# Mutating a minibinder against a bacterial SH3 domain-containing protein

The target, a bacterial SH3 domain-containing protein, has this sequence: MDTKKTLLVLLFCNIISTAHSKDAWVNVERLNIRTCSDTSCGNVGQLIYREKVTIFEESDGWVRISNYHDGSCRNGISKFVDNGNNKCTWINGFENDNFAEWVYAQYLSEKHPPEPIDQVLNR

The starting binder is a 75-residue helical miniprotein: MTFAEFLIKTAITAREVTEEIFEENDPSEVDFSEVLEAVRERFGEPPESKEEEDYFKAITYKMWRQLKSLAQARQ

Backbone model:
């Protein structure tokens, strides 16, 4: 039995598992949440200023901020989509009737943005 | 129960479950699937049709999203 190969596999698994996600904050008043990494994808809601997200994946200037979950597809249409493309198709980011949340990366910050001055003054 | 009663019960259940989870956990670390399963457990009976199931999931998603944003705006 080759213990050298076993040890290398274990080391690679450990290294890979420690490097897959990071935190970020919304740095605009409102940030659309899309079903895929494009403005043509369905809109399922919005994040708000200072909301914290976990980044799981980056693609085409967008980031995935959630795991894939059930998209509630009936007759090829998702009830989760508020507006825009509501089709449960691969081009709209659906895989086996599941989708993940995507946001435009430019509007995220790696630093916690300051509280709005109005909220501080109204305390 | 009527369809309207089903929608109202779903919204109330989703709100209560999500608020309880956010009292004990960081909202940024609470996944929708975790909330959905907790709402199913609290709700008790499965939805009677595919249409009711679709509304159940969509209402829960919207409630969780709204409460998450509100909770994090206070942080």
């Amino acid at each position: 039995m080759d213990t050298k190969k076993t040890l290398l596999v274990l080391l690679f698994c450990n290294i890979i598992s420690t490097a897959h996600s990071k935190d970020a904050w919304v740095n605009v008043e409102r940030l659309n949440i899309r079903t895929c990494s494009d403005t043509s994808c369905g809109n399922v809601g919005q994040l708000i200023y200072r909301e914290k997200v976990t980044i799981f994946e980056e693609s085409d200037g967008w980031v995935r901020i959630s795991n894939y979950h059930d998209g509630s597809c009936r007759n090829g249409i998702s009830k989760f989509v508020d507006n825009g493309n509501n089709k449960c198709t691969w081009i709209n980011g659906f895989e086996n009737d599941n989708f993940a949340e995507w946001v435009y990366a430019q509007y995220l910050s790696e630093k916690h943005p300051p509280e709005p001055i109005d909220q501080v003054l109204n305390r | 129960m009527t369809f309207a009663e089903f929608l109202i019960k779903t919204a109330i259940t989703a709100r209560e479950v999500t608020e309880e989870i956010f009292e004990e956990n960081d909202p940024s670390e609470v996944d929708f699937s975790e909330v959905l399963e907790a709402v199913r457990e609290r709700f008790g009976e499965p939805p009677e049709s595919k249409e009711e199931e679709d509304y159940f999931k969509a209402i829960t998603y919207k409630m969780w999203r709204q409460l998450k944003s509100l909770a994090q705006a206070r942080q």

The binder lays its third helix across the target's strands and loops. In the middle, binder Phe32 and Tyr61 meet target His69 and Phe80. To one side, binder Asp54 and Lys57 pair with target Arg74 and Asp70; to the other, the end of the helix runs past target Ile48, Glu51 and Lys52. Every structure and binding effect here is computed rather than measured.

Each candidate is compared with its parent, the best design so far, and replaces it only if predicted to be better.

## Ser69Leu

If we introduce Ser69Leu, we see much looser predicted binding. Binder Ser69 touches target Ile48 and hydrogen-bonds to target Glu51. Leucine keeps the first contact but has no hydroxyl for the second, and binder Arg65 also loses its salt bridge to that glutamate. Stranding the carboxylate probably costs more than a new bridge from binder Asp26 to target Lys52 repays.

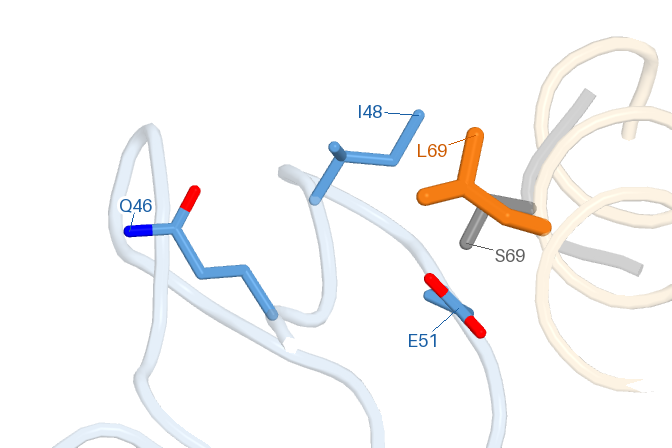
Ser69Leu, with the old side chain in gray, the new one in orange, and target Gln46, Ile48 and Glu51 in blue. The close-ups each come from a single predicted structure, whose polar contacts are dashed; the text goes by what most predictions agree on, which may be fewer bonds.

## Glu51Gln, Asp54Gln and Ala58Glu

For this binder, Glu51Gln, Asp54Gln and Ala58Glu are predicted to hinder binding severely. The candidate cannot be placed reliably, so we must reason from the parent. There, binder Glu51 and Asp54 flank target Arg74, and binder Ala58 nestles against target Lys79 and Phe80. Removing both acids and pushing a charge toward the aromatic ring could each hurt.

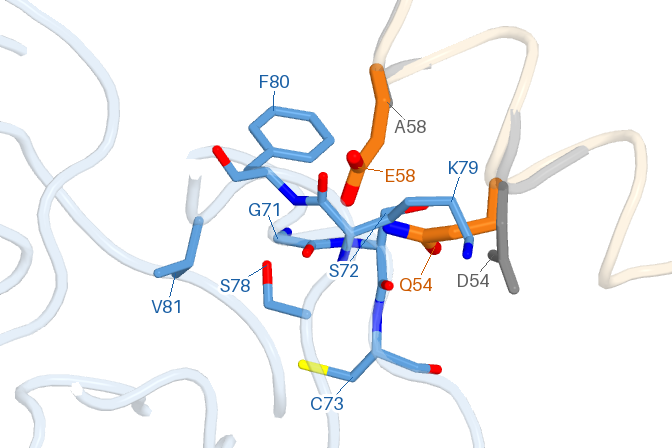
Asp54Gln and Ala58Glu laid onto the parent's pose, near target Ser72, Lys79 and Phe80.

## Glu45Asp and Ala58Pro

When you put Glu45Asp and Ala58Pro into the binder, predicted affinity roughly holds, and the parent stays. Loop position 45 makes no lasting contact either way. Proline keeps alanine's contacts with target Lys79 and Phe80 and adds Ser72, while binder Lys62 loses its hydrogen bond to the Phe80 backbone. There seems to be room for a little more hydrocarbon at 58.

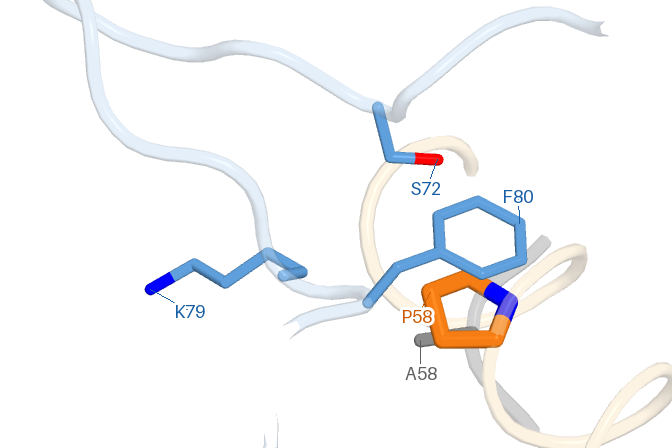
Ala58Pro beside target Ser72, Lys79 and Phe80.

## Phe32Met, Asp54Arg and Tyr55Gln

Predicted affinity following Phe32Met, Asp54Arg and Tyr55Gln turns out far lower, with no trustworthy docking. The binder gives up the rings that touch target His69, Phe80 and Lys79, and swaps an acid for a base beside target Arg74. Repulsion is an obvious suspect, though these mutations cannot be separated.

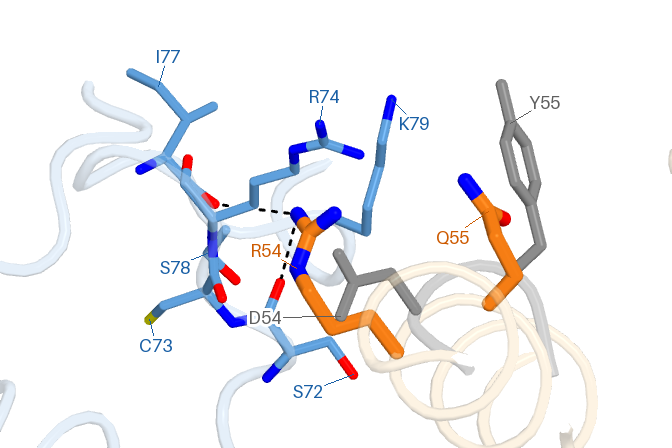
Asp54Arg and Tyr55Gln near target Ser72, Arg74 and Lys79.

## Glu51Ala, Lys57Arg and Arg65Gln

Our model suggests that Glu51Ala, Lys57Arg and Arg65Gln greatly hinder recognition, leaving the complex ill defined. Alanine shortens the binder's reach toward target Arg74, and glutamine cannot replace Arg65's salt bridge to target Glu51. Arginine at 57 keeps the charge that suits target Asp70, but its broader tip may fit poorly beside target Ser72 and Phe80.

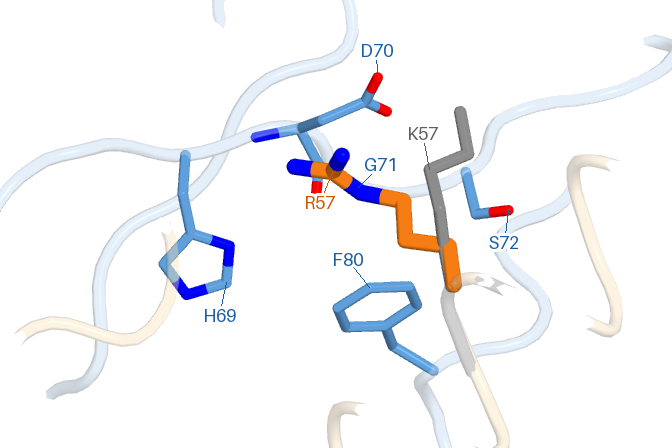
Lys57Arg laid onto the parent's pose, near target Asp70, Ser72 and Phe80.

## Ser28Asp, Lys57Ile and Lys62Met

Per the model, Ser28Asp, Lys57Ile and Lys62Met probably lower affinity sharply, and no convincing arrangement emerges. The two binder lysines normally pair with target Asp70 and Asp82, which hydrophobic replacements cannot do. An acid at 28, near target Lys52, looks reasonable but does not rescue the combination.

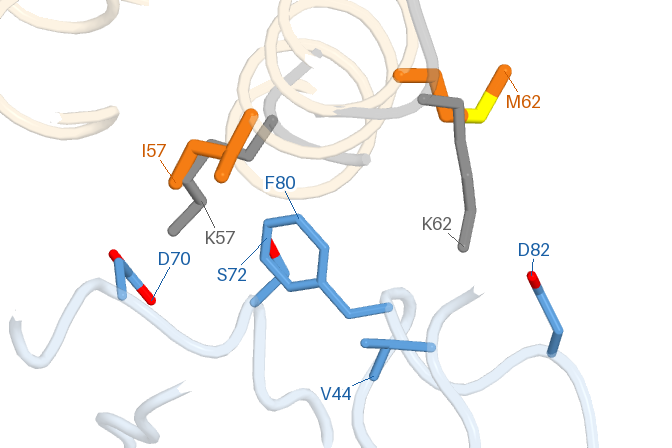
Lys57Ile and Lys62Met near target Asp70, Phe80 and Asp82.

## Tyr61Ala

Introducing Tyr61Ala gives much looser predicted binding and no dependable binding mode. In the parent, this tyrosine lies against target Val44, His69 and Phe80 and hydrogen-bonds to target Glu101. A methyl group can neither fill that space nor make that bond. Since nothing else changes, this is direct evidence that the modelled interface depends on Tyr61.

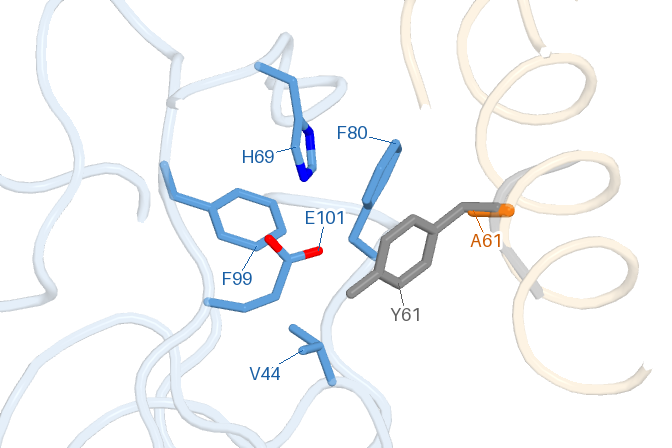
Tyr61Ala laid onto the parent's pose, among target Val44, His69, Phe80 and Glu101.

## Tyr61Glu

For this binder, Tyr61Glu is expected to hinder binding badly, and the docking is again uncertain. Glutamate is longer than alanine, but it offers no ring to target His69 and Phe80 and would bring a negative charge toward target Glu101. Both substitutions suggest that the tyrosine's particular shape and chemistry matter.

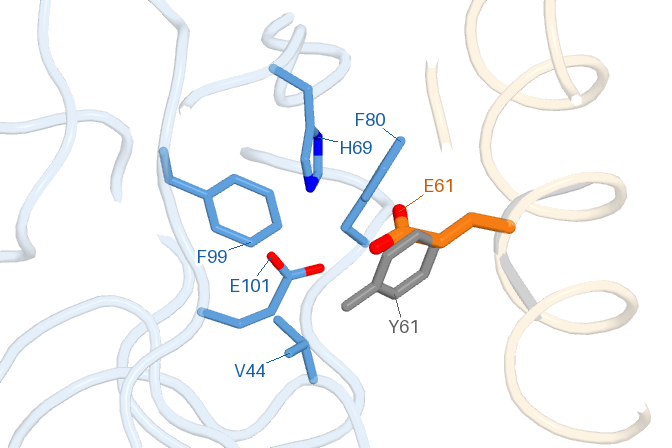
Tyr61Glu laid onto the parent's pose, among target Val44, His69, Phe80 and Glu101.

## Phe32Trp and Glu51Asn

With Phe32Trp and Glu51Asn in the binder, predicted affinity falls. Tryptophan still meets target His69 and Phe80, and asparagine still meets target Arg74, so the contacts do not explain the loss. The larger ring or the missing charge could be responsible.

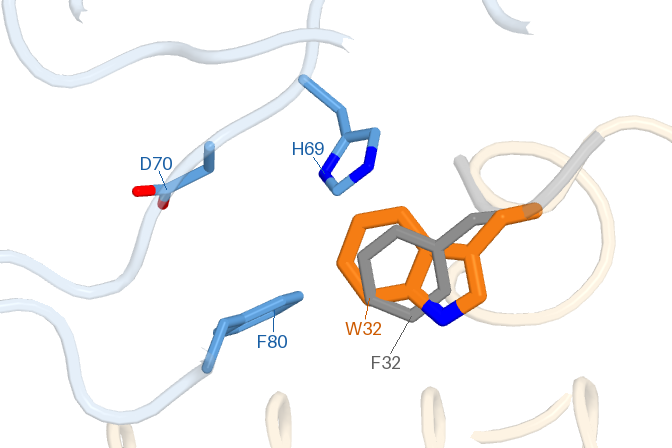
Phe32Trp beside target His69, Asp70 and Phe80.

## Lys50Leu

Computed affinity following Lys50Leu turns out higher, and this candidate becomes the parent. Binder Lys50 only grazes target Arg74, whereas leucine settles against it, taking over a contact from binder Glu51. Binder Asp26 also gains a salt bridge to target Lys52. The likely benefit is that an uncharged, nonpolar side chain replaces a positive one next to the arginine.

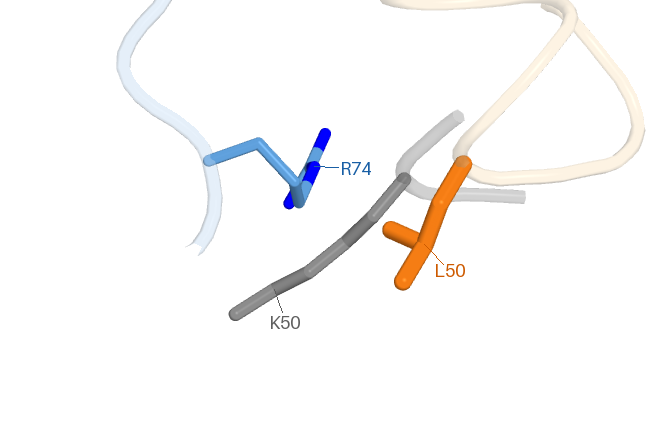
Lys50Leu beside target Arg74.

## Tyr61Asn and Arg65Trp

Our model suggests that Tyr61Asn and Arg65Trp strongly hinder recognition, and it cannot position the binder with confidence. Asparagine is probably too small to cover target Val44, His69 and Phe80. Tryptophan might suit target Ile33, but it forfeits the salt bridge to target Glu51.

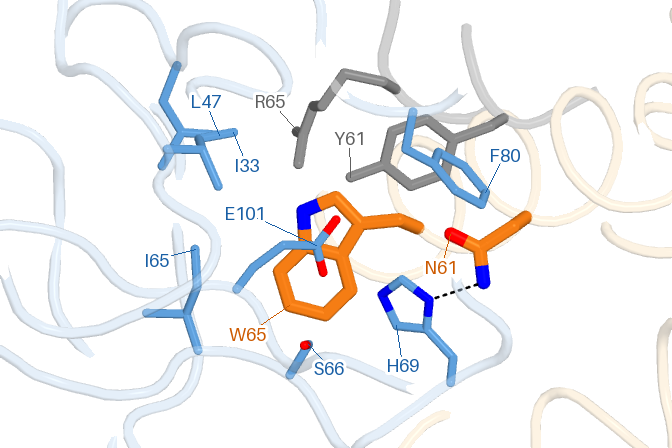
Tyr61Asn and Arg65Trp near target Ile33, His69, Phe80 and Glu101.

## Ala58Val and Leu70Ile

Per the model, Ala58Val and Leu70Ile probably boost affinity, and both are carried forward. In this parent, binder Ala58 touches only target Lys79; valine reaches Phe80 as well. Binder Asp54 and Lys57 gain contacts with target Ser72, though a few others lapse, including binder Asp31's hydrogen bond to target Asn67. Position 70 makes no steady contact, so better filling at 58 is the likelier explanation, although it is not tested alone.

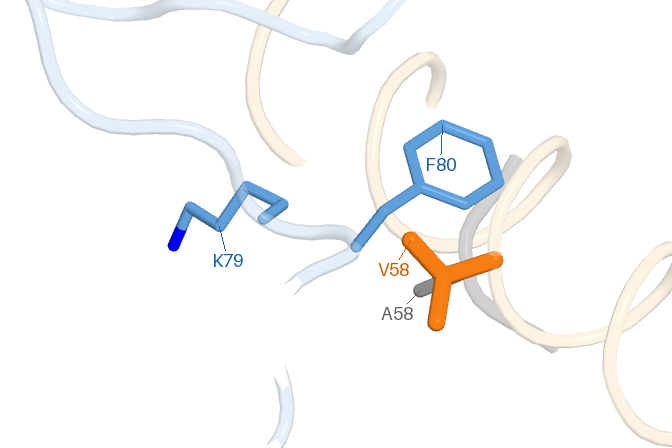
Ala58Val beside target Lys79 and Phe80.

## Leu50Tyr and Lys62Thr

If we introduce Leu50Tyr and Lys62Thr, the model gives looser binding. Tyrosine engages target Arg74 more than leucine, which only brushes it in this parent, and adds a backbone hydrogen bond. Threonine, however, loses the salt bridge to target Asp82 and finds no other partner. That loss plausibly outweighs the gain.

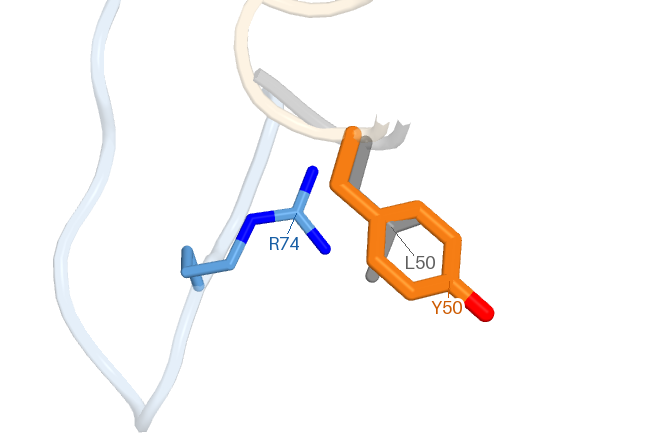
Leu50Tyr beside target Arg74.

## Ser28Gly, Asp31Pro and Lys62Gln

For this binder, Ser28Gly, Asp31Pro and Lys62Gln hinder predicted binding. The first two give up light contacts with target Lys52 and Asn67. Glutamine at 62 merely skims target Val44 and cannot form the bridge to Asp82. This again hints that the positive charge matters, although glycine and proline may also disturb the binder's loop.

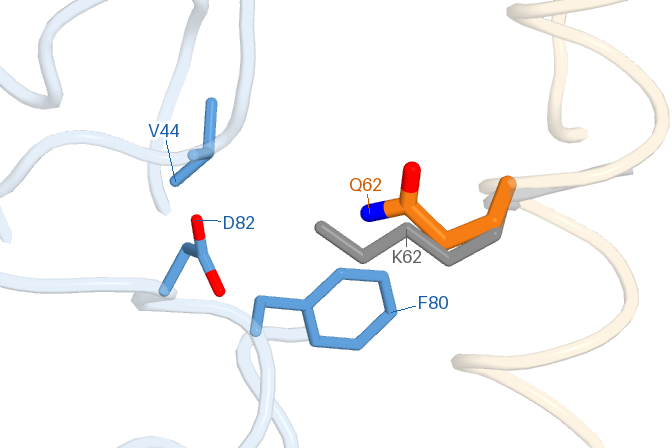
Lys62Gln near target Val44, Phe80 and Asp82.

## Tyr61Gln, Lys62Arg and Gln75Tyr

When you put Tyr61Gln, Lys62Arg and Gln75Tyr into the binder, predicted affinity plunges and the pose becomes unreliable. Arginine could still pair with target Asp82, and position 75 hydrogen-bonds to target Arg50 through its backbone. Losing the ring against target His69 and Phe80 is the likeliest cause, given the single mutations at 61.

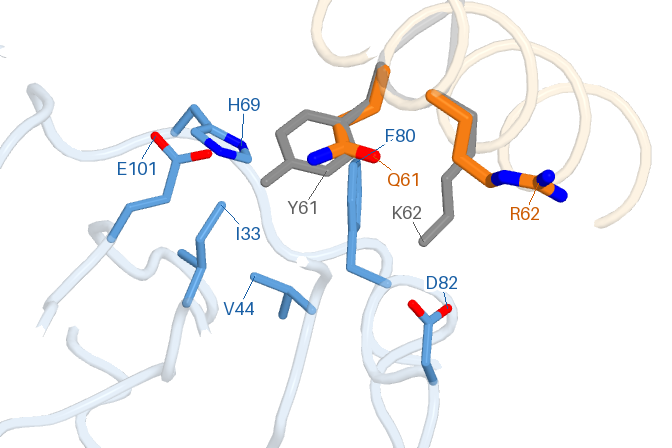
Tyr61Gln and Lys62Arg laid onto the parent's pose, near target His69, Phe80, Asp82 and Glu101.

## Ala73Leu

Modelled affinity following Ala73Leu turns out lower. Binder Ala73 fits against target Ile48; leucine loses that contact and only just reaches target Gln119. Hydrogen bonds from binder Gln72 to target Lys52 and from binder Gln75 to target Arg50 also disappear. The extra bulk seems to dislodge the end of the helix.

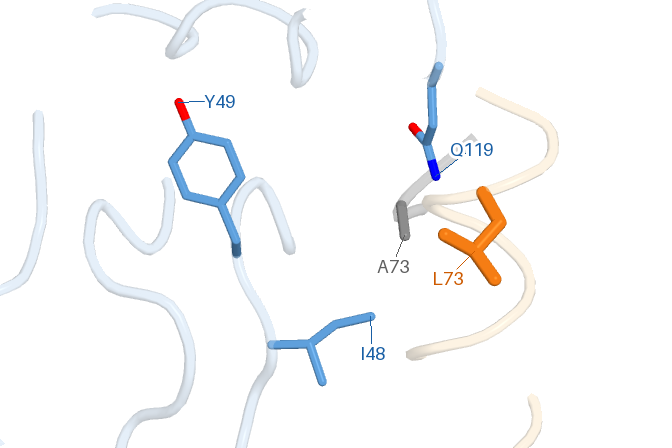
Ala73Leu near target Ile48, Tyr49 and Gln119.

## Asp31Ala, Leu50Val and Arg65Tyr

Our model suggests that Asp31Ala, Leu50Val and Arg65Tyr markedly hinder recognition. Alanine drops only a faint contact with target Asn67, and valine sits against target Arg74. Tyrosine keeps arginine's contacts with target Ile33 and Leu47, but loses its salt bridges to target Glu51 and Glu101. Those charge pairs are probably the main cost.

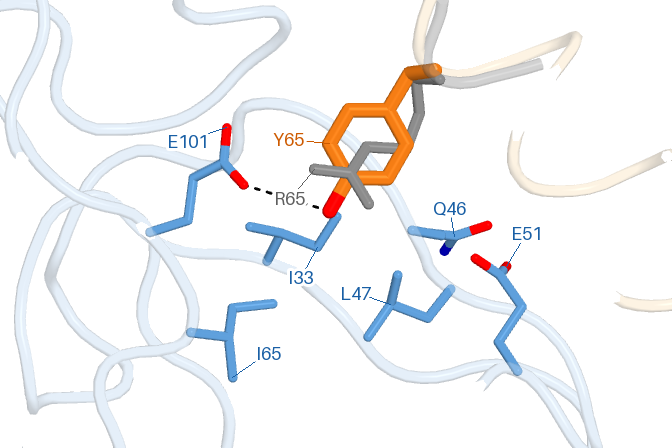
Arg65Tyr among target Ile33, Leu47, Glu51 and Glu101.

## Asp54Asn, Tyr61Gly and Ala73Ile

Per the model, Asp54Asn, Tyr61Gly and Ala73Ile probably lower affinity a great deal. Asparagine stays near target Ser72 and Lys79 but loses the salt bridge to Arg74. Glycine retains only a trace of contact with target Phe80, and binder Lys57 and Arg65 lose contacts too. Isoleucine still meets target Ile48, so suspicion falls mainly on the other two mutations.

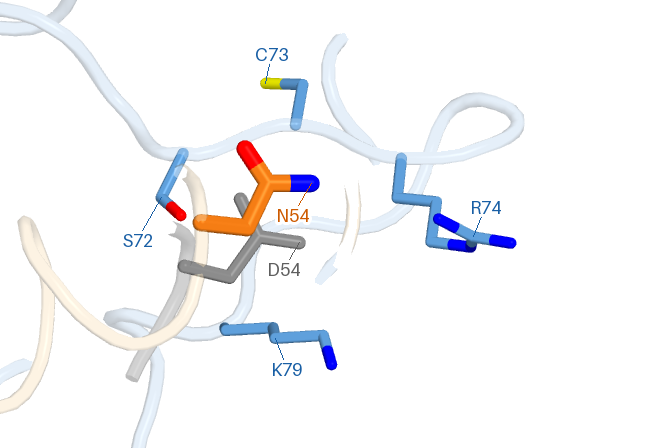
Asp54Asn near target Ser72, Arg74 and Lys79.

## Val35Ala, Tyr55Glu and Gln72Met

Introducing Val35Ala, Tyr55Glu and Gln72Met gives tighter predicted binding, and all three are kept. Positions 35 and 55 have no persistent target contact before or after. Methionine stays against target Lys52 and makes a backbone-to-backbone hydrogen bond with it, while losing glutamine's contact with target Glu51.

Elsewhere, binder Lys57, Tyr61 and Lys62 regain contacts with target Asp70, Val44 and Phe80, respectively, while contacts with target Ser72 thin out and binder Ser28 leaves Lys52. The helix may be seating slightly differently, but no single mutation can take the credit.

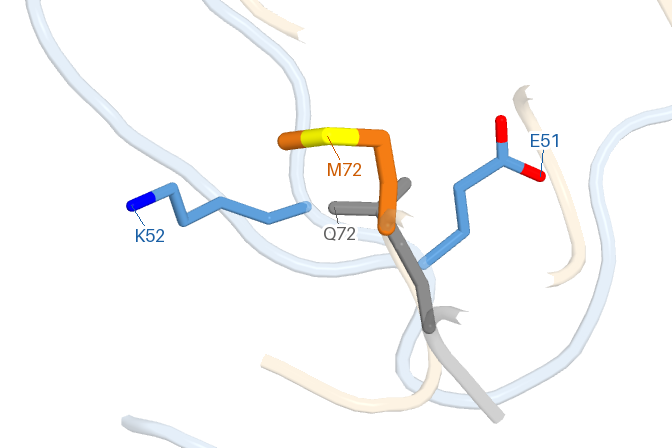
Gln72Met beside target Glu51 and Lys52.

## The resulting design

The best design overall carries Val35Ala, Lys50Leu, Tyr55Glu, Ala58Val, Leu70Ile and Gln72Met. It is predicted to bind far better than the start, with a confidently modelled interface.

Its sequence is: MTFAEFLIKTAITAREVTEEIFEENDPSEVDFSEALEAVRERFGEPPESLEEEDEFKVITYKMWRQLKSIAMARQ

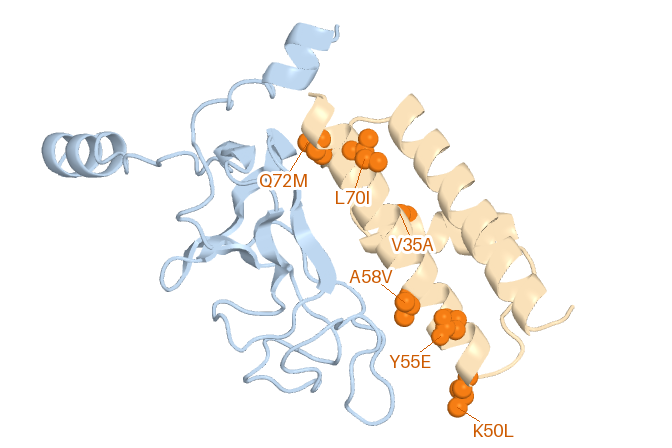
The final complex, with the target in pale blue, the binder in pale orange and the side chains that differ from the start as orange spheres.

## What this target wants

The predictions favor an aromatic center, with binder Tyr61 and Phe32 against target His69 and Phe80, and the tyrosine hydroxyl directed at target Glu101. Every replacement tried at 61 comes with a large predicted loss. Next door, a compact hydrophobic residue such as valine suits binder position 58.

Around that center, they favor matched charges: binder Asp54 for target Arg74, Lys57 for target Asp70, Lys62 for target Asp82, and Arg65 for target Glu51 and Glu101. This evidence comes from combined mutations, so the pattern is firmer than any one pair. At binder position 50, beside target Arg74, leucine is preferred to lysine.

Toward the end of the helix, they favor a small hydrogen-bonding residue at 69 for target Glu51 and alanine at 73 against target Ile48, with Met72 fitting alongside target Lys52. The changes to avoid are removing the central tyrosine, neutralizing or reversing the paired charges, and putting leucine's bulk at 69 or 73.